Engineer: What surface does this minibinder cover on its target, a bacterial peptidase S24/S26A/S26B/S26C domain-containing protein?

Analyst: A patch made mostly of strands and loops, where leucines and aromatic rings lie alongside acidic and polar groups. The structures are computed, and every verdict on binding is a prediction from a modeled interface, not a measurement.

Engineer: The target sequence is: METLVVFAEPIENFVKLPSLISAFSCGFGSPYDDGYEFHDVPESVAKKAKDGYVIEATGKSMEPVITEGDKLLIDHDLQPQKGDIIVAYLNGDFLIKTYKPVNGQTILLSQNMDYDPIVVNPEDNFQVLGVVIYNLKKINGRS

The starting binder is: QTIKEALQELLEKYGKTASQQELIVGMQKVVRKYRKKGVSDEEIKEAATEYILAMMRVLPARKQ

How do they meet?

Analyst: Through the binder's second and third helices. On helix 2, Gln20 and Gln21 hydrogen-bond around target Asp51, Ile24 and Val25 rest on target Pro18, and Gln28 and Arg32 engage target Glu37. On helix 3, Thr49, Ile52, Leu53 and Met56 cover a hydrophobic stretch that includes target Leu20, Phe24, Tyr89 and Phe94.

Engineer: What happens with Ala48Ile and Met55Leu, both in the binder's helix 3?

Analyst: Predicted affinity falls. Ala48 sits against target Phe24, while Met55 only grazes target Leu20. A branched isoleucine may crowd that ring, but the new design cannot be placed reliably on the target, and either swap could be responsible. Neither is kept.

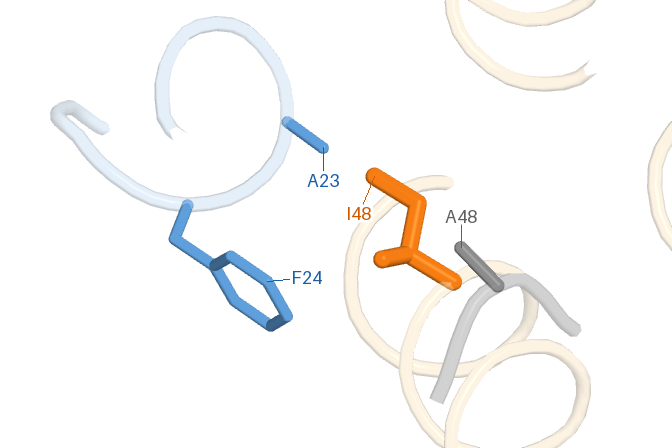
Binder Ala48Ile, with the old side chain in gray, the new one in orange, and target Ala23 and Phe24 in blue. Here and below, any dashes link polar atoms that lie close in one sampled model; the text counts only contacts that most of the models share.

Engineer: And Met56Phe, further along that helix?

Analyst: Predicted affinity is about unchanged. Phenylalanine lies against target Leu20, Tyr53, His76 and Leu129, just as methionine does, so this site seems to accept either large hydrophobic side chain. Binder Arg35 gains a hydrogen bond to the backbone of target Ser25, without evident benefit. The starting sequence remains the best design so far.

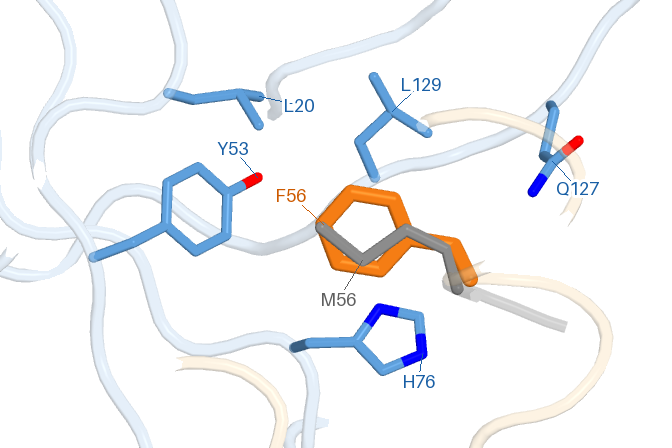
Binder Met56Phe among target Leu20, Tyr53, His76, Gln127 and Leu129.

Engineer: How about Ile52Arg with Leu59Phe, also in helix 3?

Analyst: That design is a poorer predicted binder. Ile52 nestles among target Leu20, Phe24 and Phe94, whereas Leu59 just brushes target His76. Burying a charge among those nonpolar groups is a plausible cost, but there is no dependable model of the new complex, and the swaps are not separated.

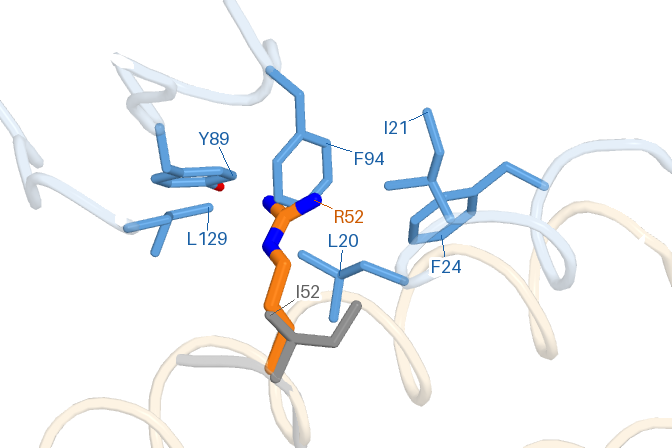
Binder Ile52Arg, overlaid on the earlier pose, near target Leu20, Phe24, Tyr89 and Phe94.

Engineer: What does Ser19Tyr do, in the binder loop before helix 2?

Analyst: It lowers predicted affinity. Serine makes only glancing contact with target Asp51, and the tyrosine design's placement is uncertain, so the contacts do not explain the loss.

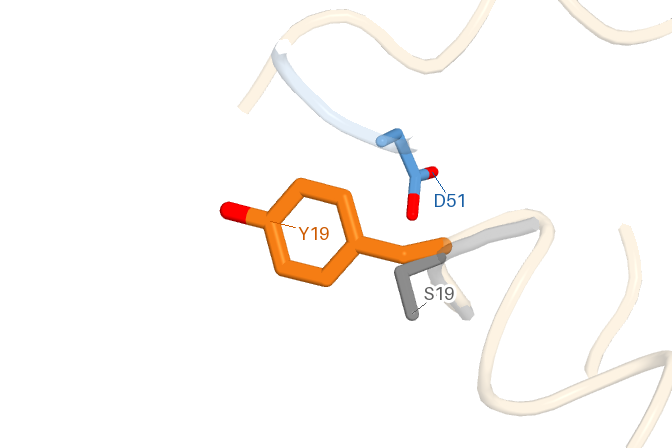
Binder Ser19Tyr, overlaid on the earlier pose, beside target Asp51.

Engineer: And Gln21Asp, near the start of helix 2?

Analyst: Predicted affinity falls. Gln21 rests on target Pro18 and Asp51, bonds to Asp51 through its own backbone, and reaches the backbone of target Gly52 with its side chain. The new contacts cannot be assigned, but aspartate may be too short for that reach, and its charge may repel Asp51.

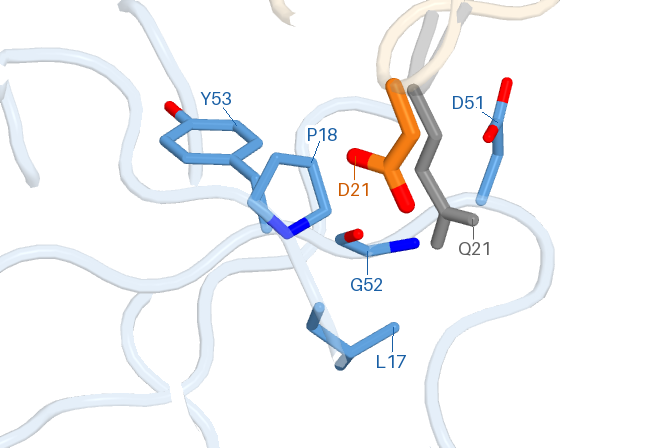
Binder Gln21Asp, overlaid on the earlier pose, with target Pro18, Asp51 and Gly52.

Engineer: What about Val31Glu in helix 2 together with Leu59Ile in helix 3?

Analyst: The pair makes a poorer predicted binder. Val31 leans on target Ala23, and Leu59 skims target His76. Glutamate would put a charge beside alanine's methyl group, which may be unfavorable, though no trustworthy arrangement emerges to show which swap matters.

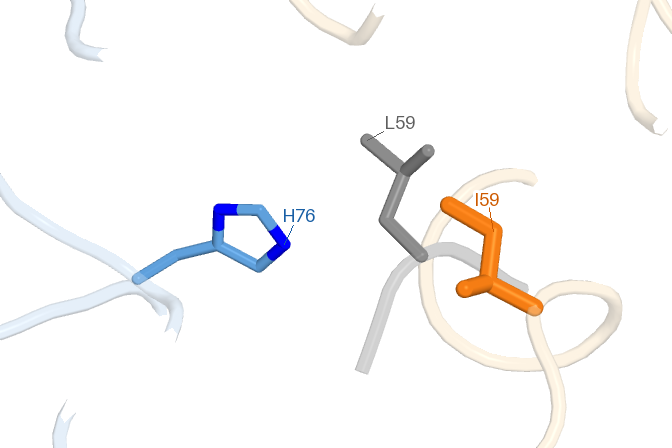
Binder Leu59Ile, overlaid on the earlier pose, next to target His76.

Engineer: How does Gln20Ala fare, at the start of helix 2?

Analyst: Predicted affinity rises, and this becomes the best design so far. Glutamine touches target Asp51, Tyr53 and His76, with side-chain hydrogen bonds to His76 and the Asp51 backbone. Alanine keeps only its own backbone bond to Asp51 and contact with His76, and binder Met56 loses touch with His76. Since contacts are lost, the gain may come from alanine's strong preference for helices or an easier fit in a tight spot.

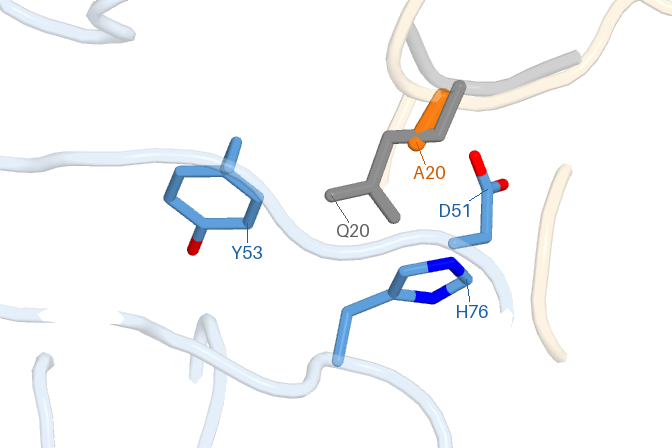
Binder Gln20Ala with target Asp51, Tyr53 and His76.

Engineer: With Ala20 carried forward, what does Gln21Gly do next door?

Analyst: Predicted affinity falls sharply. Glycine removes the side chain that lies against target Pro18, Asp51 and Gly52 and bonds to the Gly52 backbone, and it may also loosen the helix. No reliable placement results. Together with Gln21Asp, this suggests that glutamine here is an anchor.

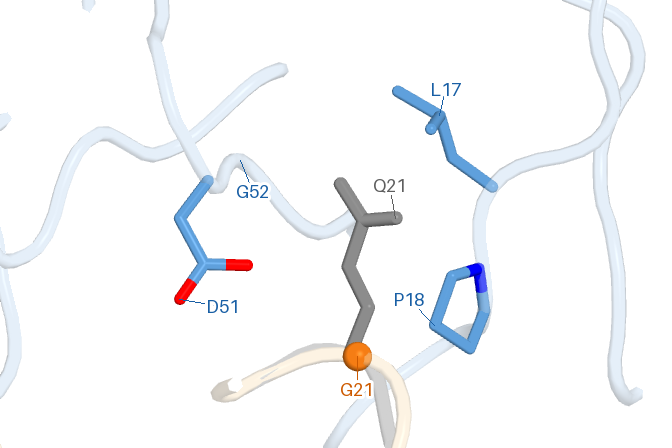
Binder Gln21Gly, overlaid on the earlier pose, near target Leu17, Pro18, Asp51 and Gly52.

Engineer: And Val25Ala in helix 2, with Lys63Leu at the end of helix 3?

Analyst: This is a poorer predicted binder. Valine covers target Pro18 and Phe38, but alanine scarcely reaches Phe38. Lysine forms a salt bridge with target Asp77, whereas uncharged leucine only grazes Asp77 and His76. Binder Gln21 also loses its packing against target Asp51. Each swap gives something up, so neither can be singled out.

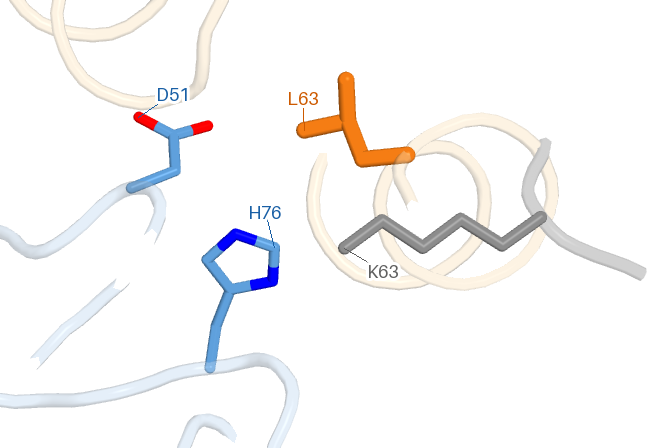
Binder Lys63Leu near target Asp51 and His76, with the old binder overlaid on the new pose.

Engineer: What about Met56Phe paired with Lys63Arg?

Analyst: That gives a better predicted binder, and both swaps join Ala20 in the best design so far. Phe56 retains methionine's contacts with target Leu20, Tyr53 and Leu129 and restores the one with His76. Arg63 loses lysine's salt bridge, only brushing target Asp77 and Leu78. The ring may fill space opened by Gln20Ala, but Met56Phe alone makes little difference in the starting design, so the credit stays with the pair.

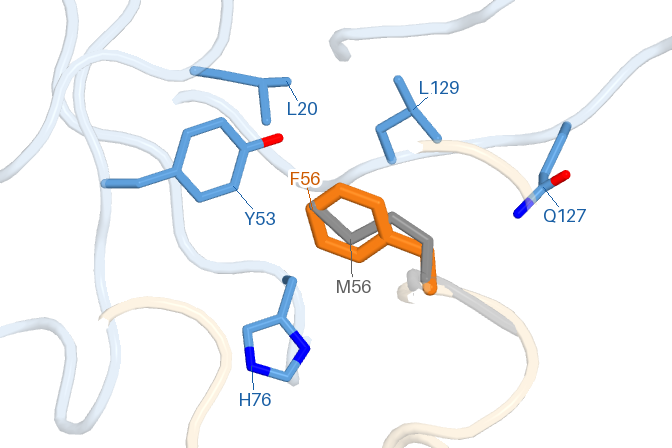
Binder Met56Phe surrounded by target Leu20, Tyr53, His76, Gln127 and Leu129.

Engineer: How do Val31Met in helix 2 and Leu53Gln in helix 3 compare with that?

Analyst: Predicted affinity falls. Met31 touches target Ala23 as valine does. Gln53 stays against target Tyr89 and adds a hydrogen bond to it, but gives up leucine's packing and backbone bond with target Gln127. Elsewhere, binder Arg62 gains contact with target Val128, while binder Gln21, Arg35 and Ala48 lose contacts with target Asp51, Ala23 and Phe24, respectively. The new interactions apparently do not repay those losses.

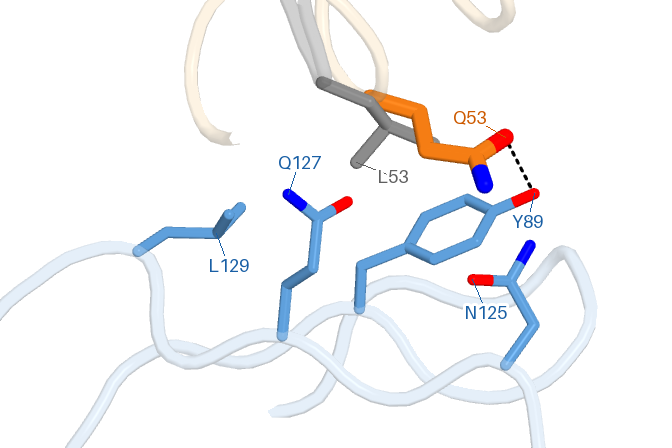
Binder Leu53Gln with target Tyr89, Asn125, Gln127 and Leu129.

Engineer: And Met27Arg with Gln28Leu, in the middle of helix 2?

Analyst: The result is a far poorer predicted binder. Met27 hardly meets target Leu20, while arginine bonds to the backbones of target Ser19 and Leu20. Leu28 rests on target Glu37 and Phe38 but cannot make glutamine's hydrogen bonds to the Ser19 and Glu37 backbones. Packing also disappears between binder Gln21 and target Asp51 and Gly52, and between binder Thr49 and target Tyr89. Either swap may be disturbing how both helices sit.

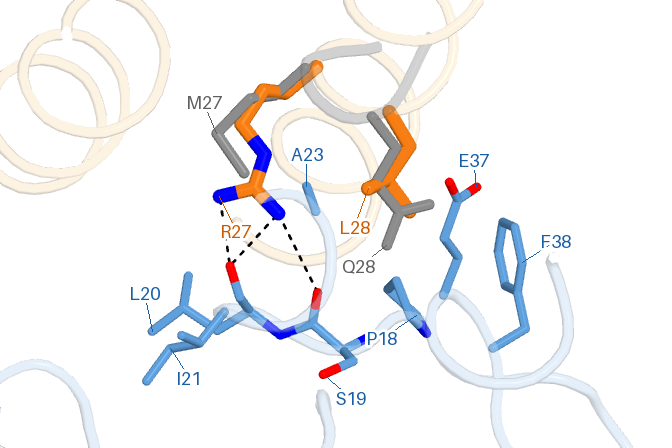
Binder Gln28Leu and Met27Arg near target Ser19, Leu20, Glu37 and Phe38.

Engineer: What comes of Asp41Ala and Pro60Lys, toward opposite ends of helix 3?

Analyst: Predicted affinity rises, and both enter the best design so far. Neither original residue has a steady contact with the target. Ala41 merely grazes target Cys26, and Lys60 finds no lasting partner. However, binder Arg63 gains hydrogen bonds to the side chain and backbone of target His76. Removing a helix-breaking proline may position that end better, though this is an inference and Ala41 could contribute.

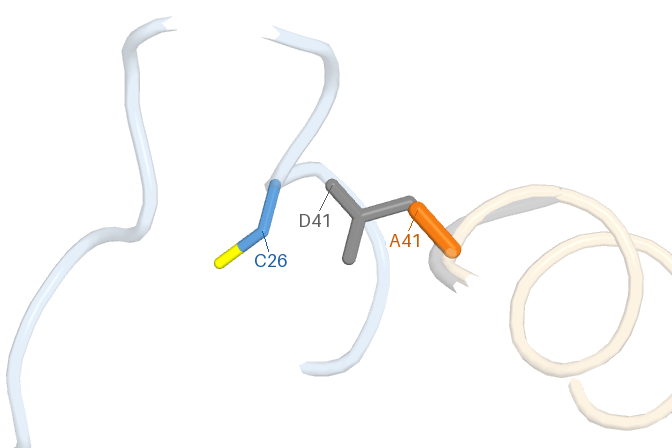
Binder Asp41Ala beside target Cys26.

Engineer: On that background, what does Ala20Thr do?

Analyst: Predicted affinity falls steeply. Threonine bonds to target Asp51 through its side chain, but alanine's backbone bond to Asp51 and contact with target His76 are gone. Binder Gln21 loses its own backbone bond and packing with Asp51, and binder Arg63 trades its bond to the His76 backbone for a salt bridge with Asp51. A side chain that branches so near the backbone may keep Asp51 from settling against the start of the helix.

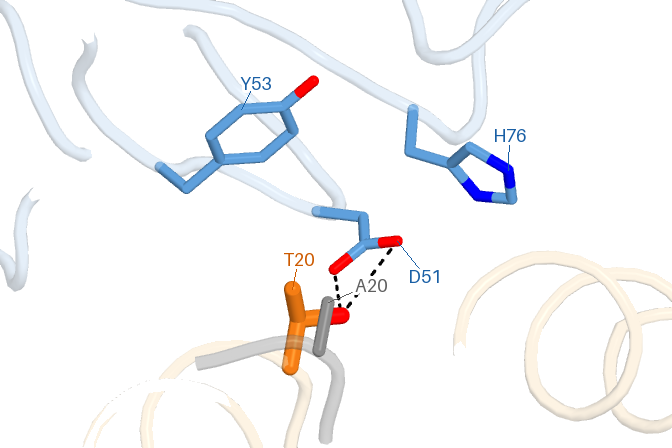
Binder Ala20Thr with target Asp51, Tyr53 and His76.

Engineer: How about Gln28Trp in helix 2?

Analyst: Predicted affinity holds about level, so Gln28 stays. Tryptophan keeps the hydrogen bond to the backbone of target Ser19 and the packing against target Glu37, but loses the bond to the Glu37 backbone. It also meets target Phe28, as binder Val31 and Ile44 now do. The added packing may offset the missing bond.

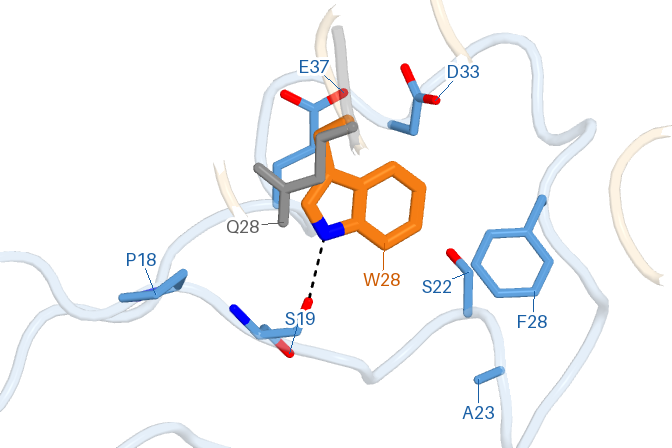
Binder Gln28Trp among target Ser19, Ala23, Phe28 and Glu37.

Engineer: And Ala20Leu in helix 2 with Ile52Val in helix 3?

Analyst: That design is a poorer predicted binder. Leu20 keeps the backbone bond to target Asp51 and contact with His76, and adds packing against Asp51 and Tyr53, while binder Gln21 loses its packing with Asp51. Val52 meets target Leu20, Phe24 and Phe94, as isoleucine does. Crowding at position 20 or a looser fill at position 52 could account for it.

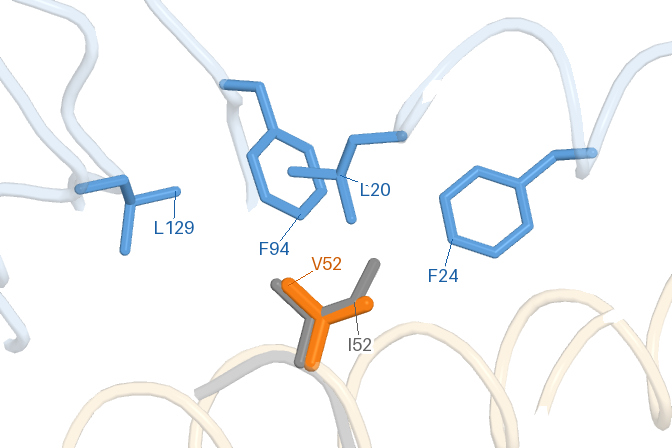
Binder Ile52Val with target Leu20, Phe24, Phe94 and Leu129.

Engineer: Which design is best overall?

Analyst: The one carrying Gln20Ala, Asp41Ala, Met56Phe, Pro60Lys and Lys63Arg. It is a far better predicted binder than the start, and its interface is modeled with confidence. Its sequence is: QTIKEALQELLEKYGKTASAQELIVGMQKVVRKYRKKGVSAEEIKEAATEYILAMFRVLKARRQ

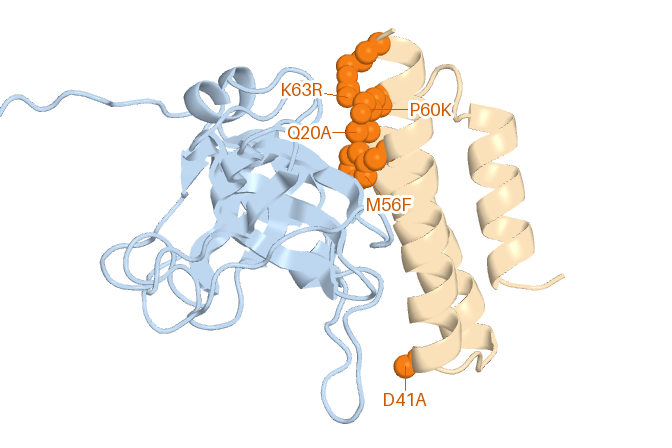
The whole final complex, with the target in pale blue, the binder in pale orange, and side chains that differ from the start as orange spheres.

Engineer: So what does this target want from a binder?

Analyst: On helix 2, the predictions favor a small alanine at 20 and glutamine at 21, both offering their backbones to target Asp51. Position 28 appears to need a hydrogen-bond donor for the backbone of target Ser19, with glutamine and tryptophan about equal. Nonpolar Ile24 and Val25 cover target Pro18 and Arg32 pairs with target Glu37, though no swap isolates their contributions.

On helix 3, they favor hydrophobic Ile52, Leu53 and Phe56 which, with Thr49, cover the target's leucines and aromatic rings. Further along, binder Arg57 bonds to target Gln127, Leu59 rests on target His76, and Arg63 bonds to His76 and forms a salt bridge with target Asp77, from a helix end free of proline.

The predictions argue against tyrosine at binder position 19, threonine at 20, and aspartate or glycine at 21. Paired swaps suggest, less firmly, avoiding bulk at 20 and 48, a purely nonpolar side chain at 28, smaller ones at 25 and 52, and charged or polar ones at 31, 52 and 53.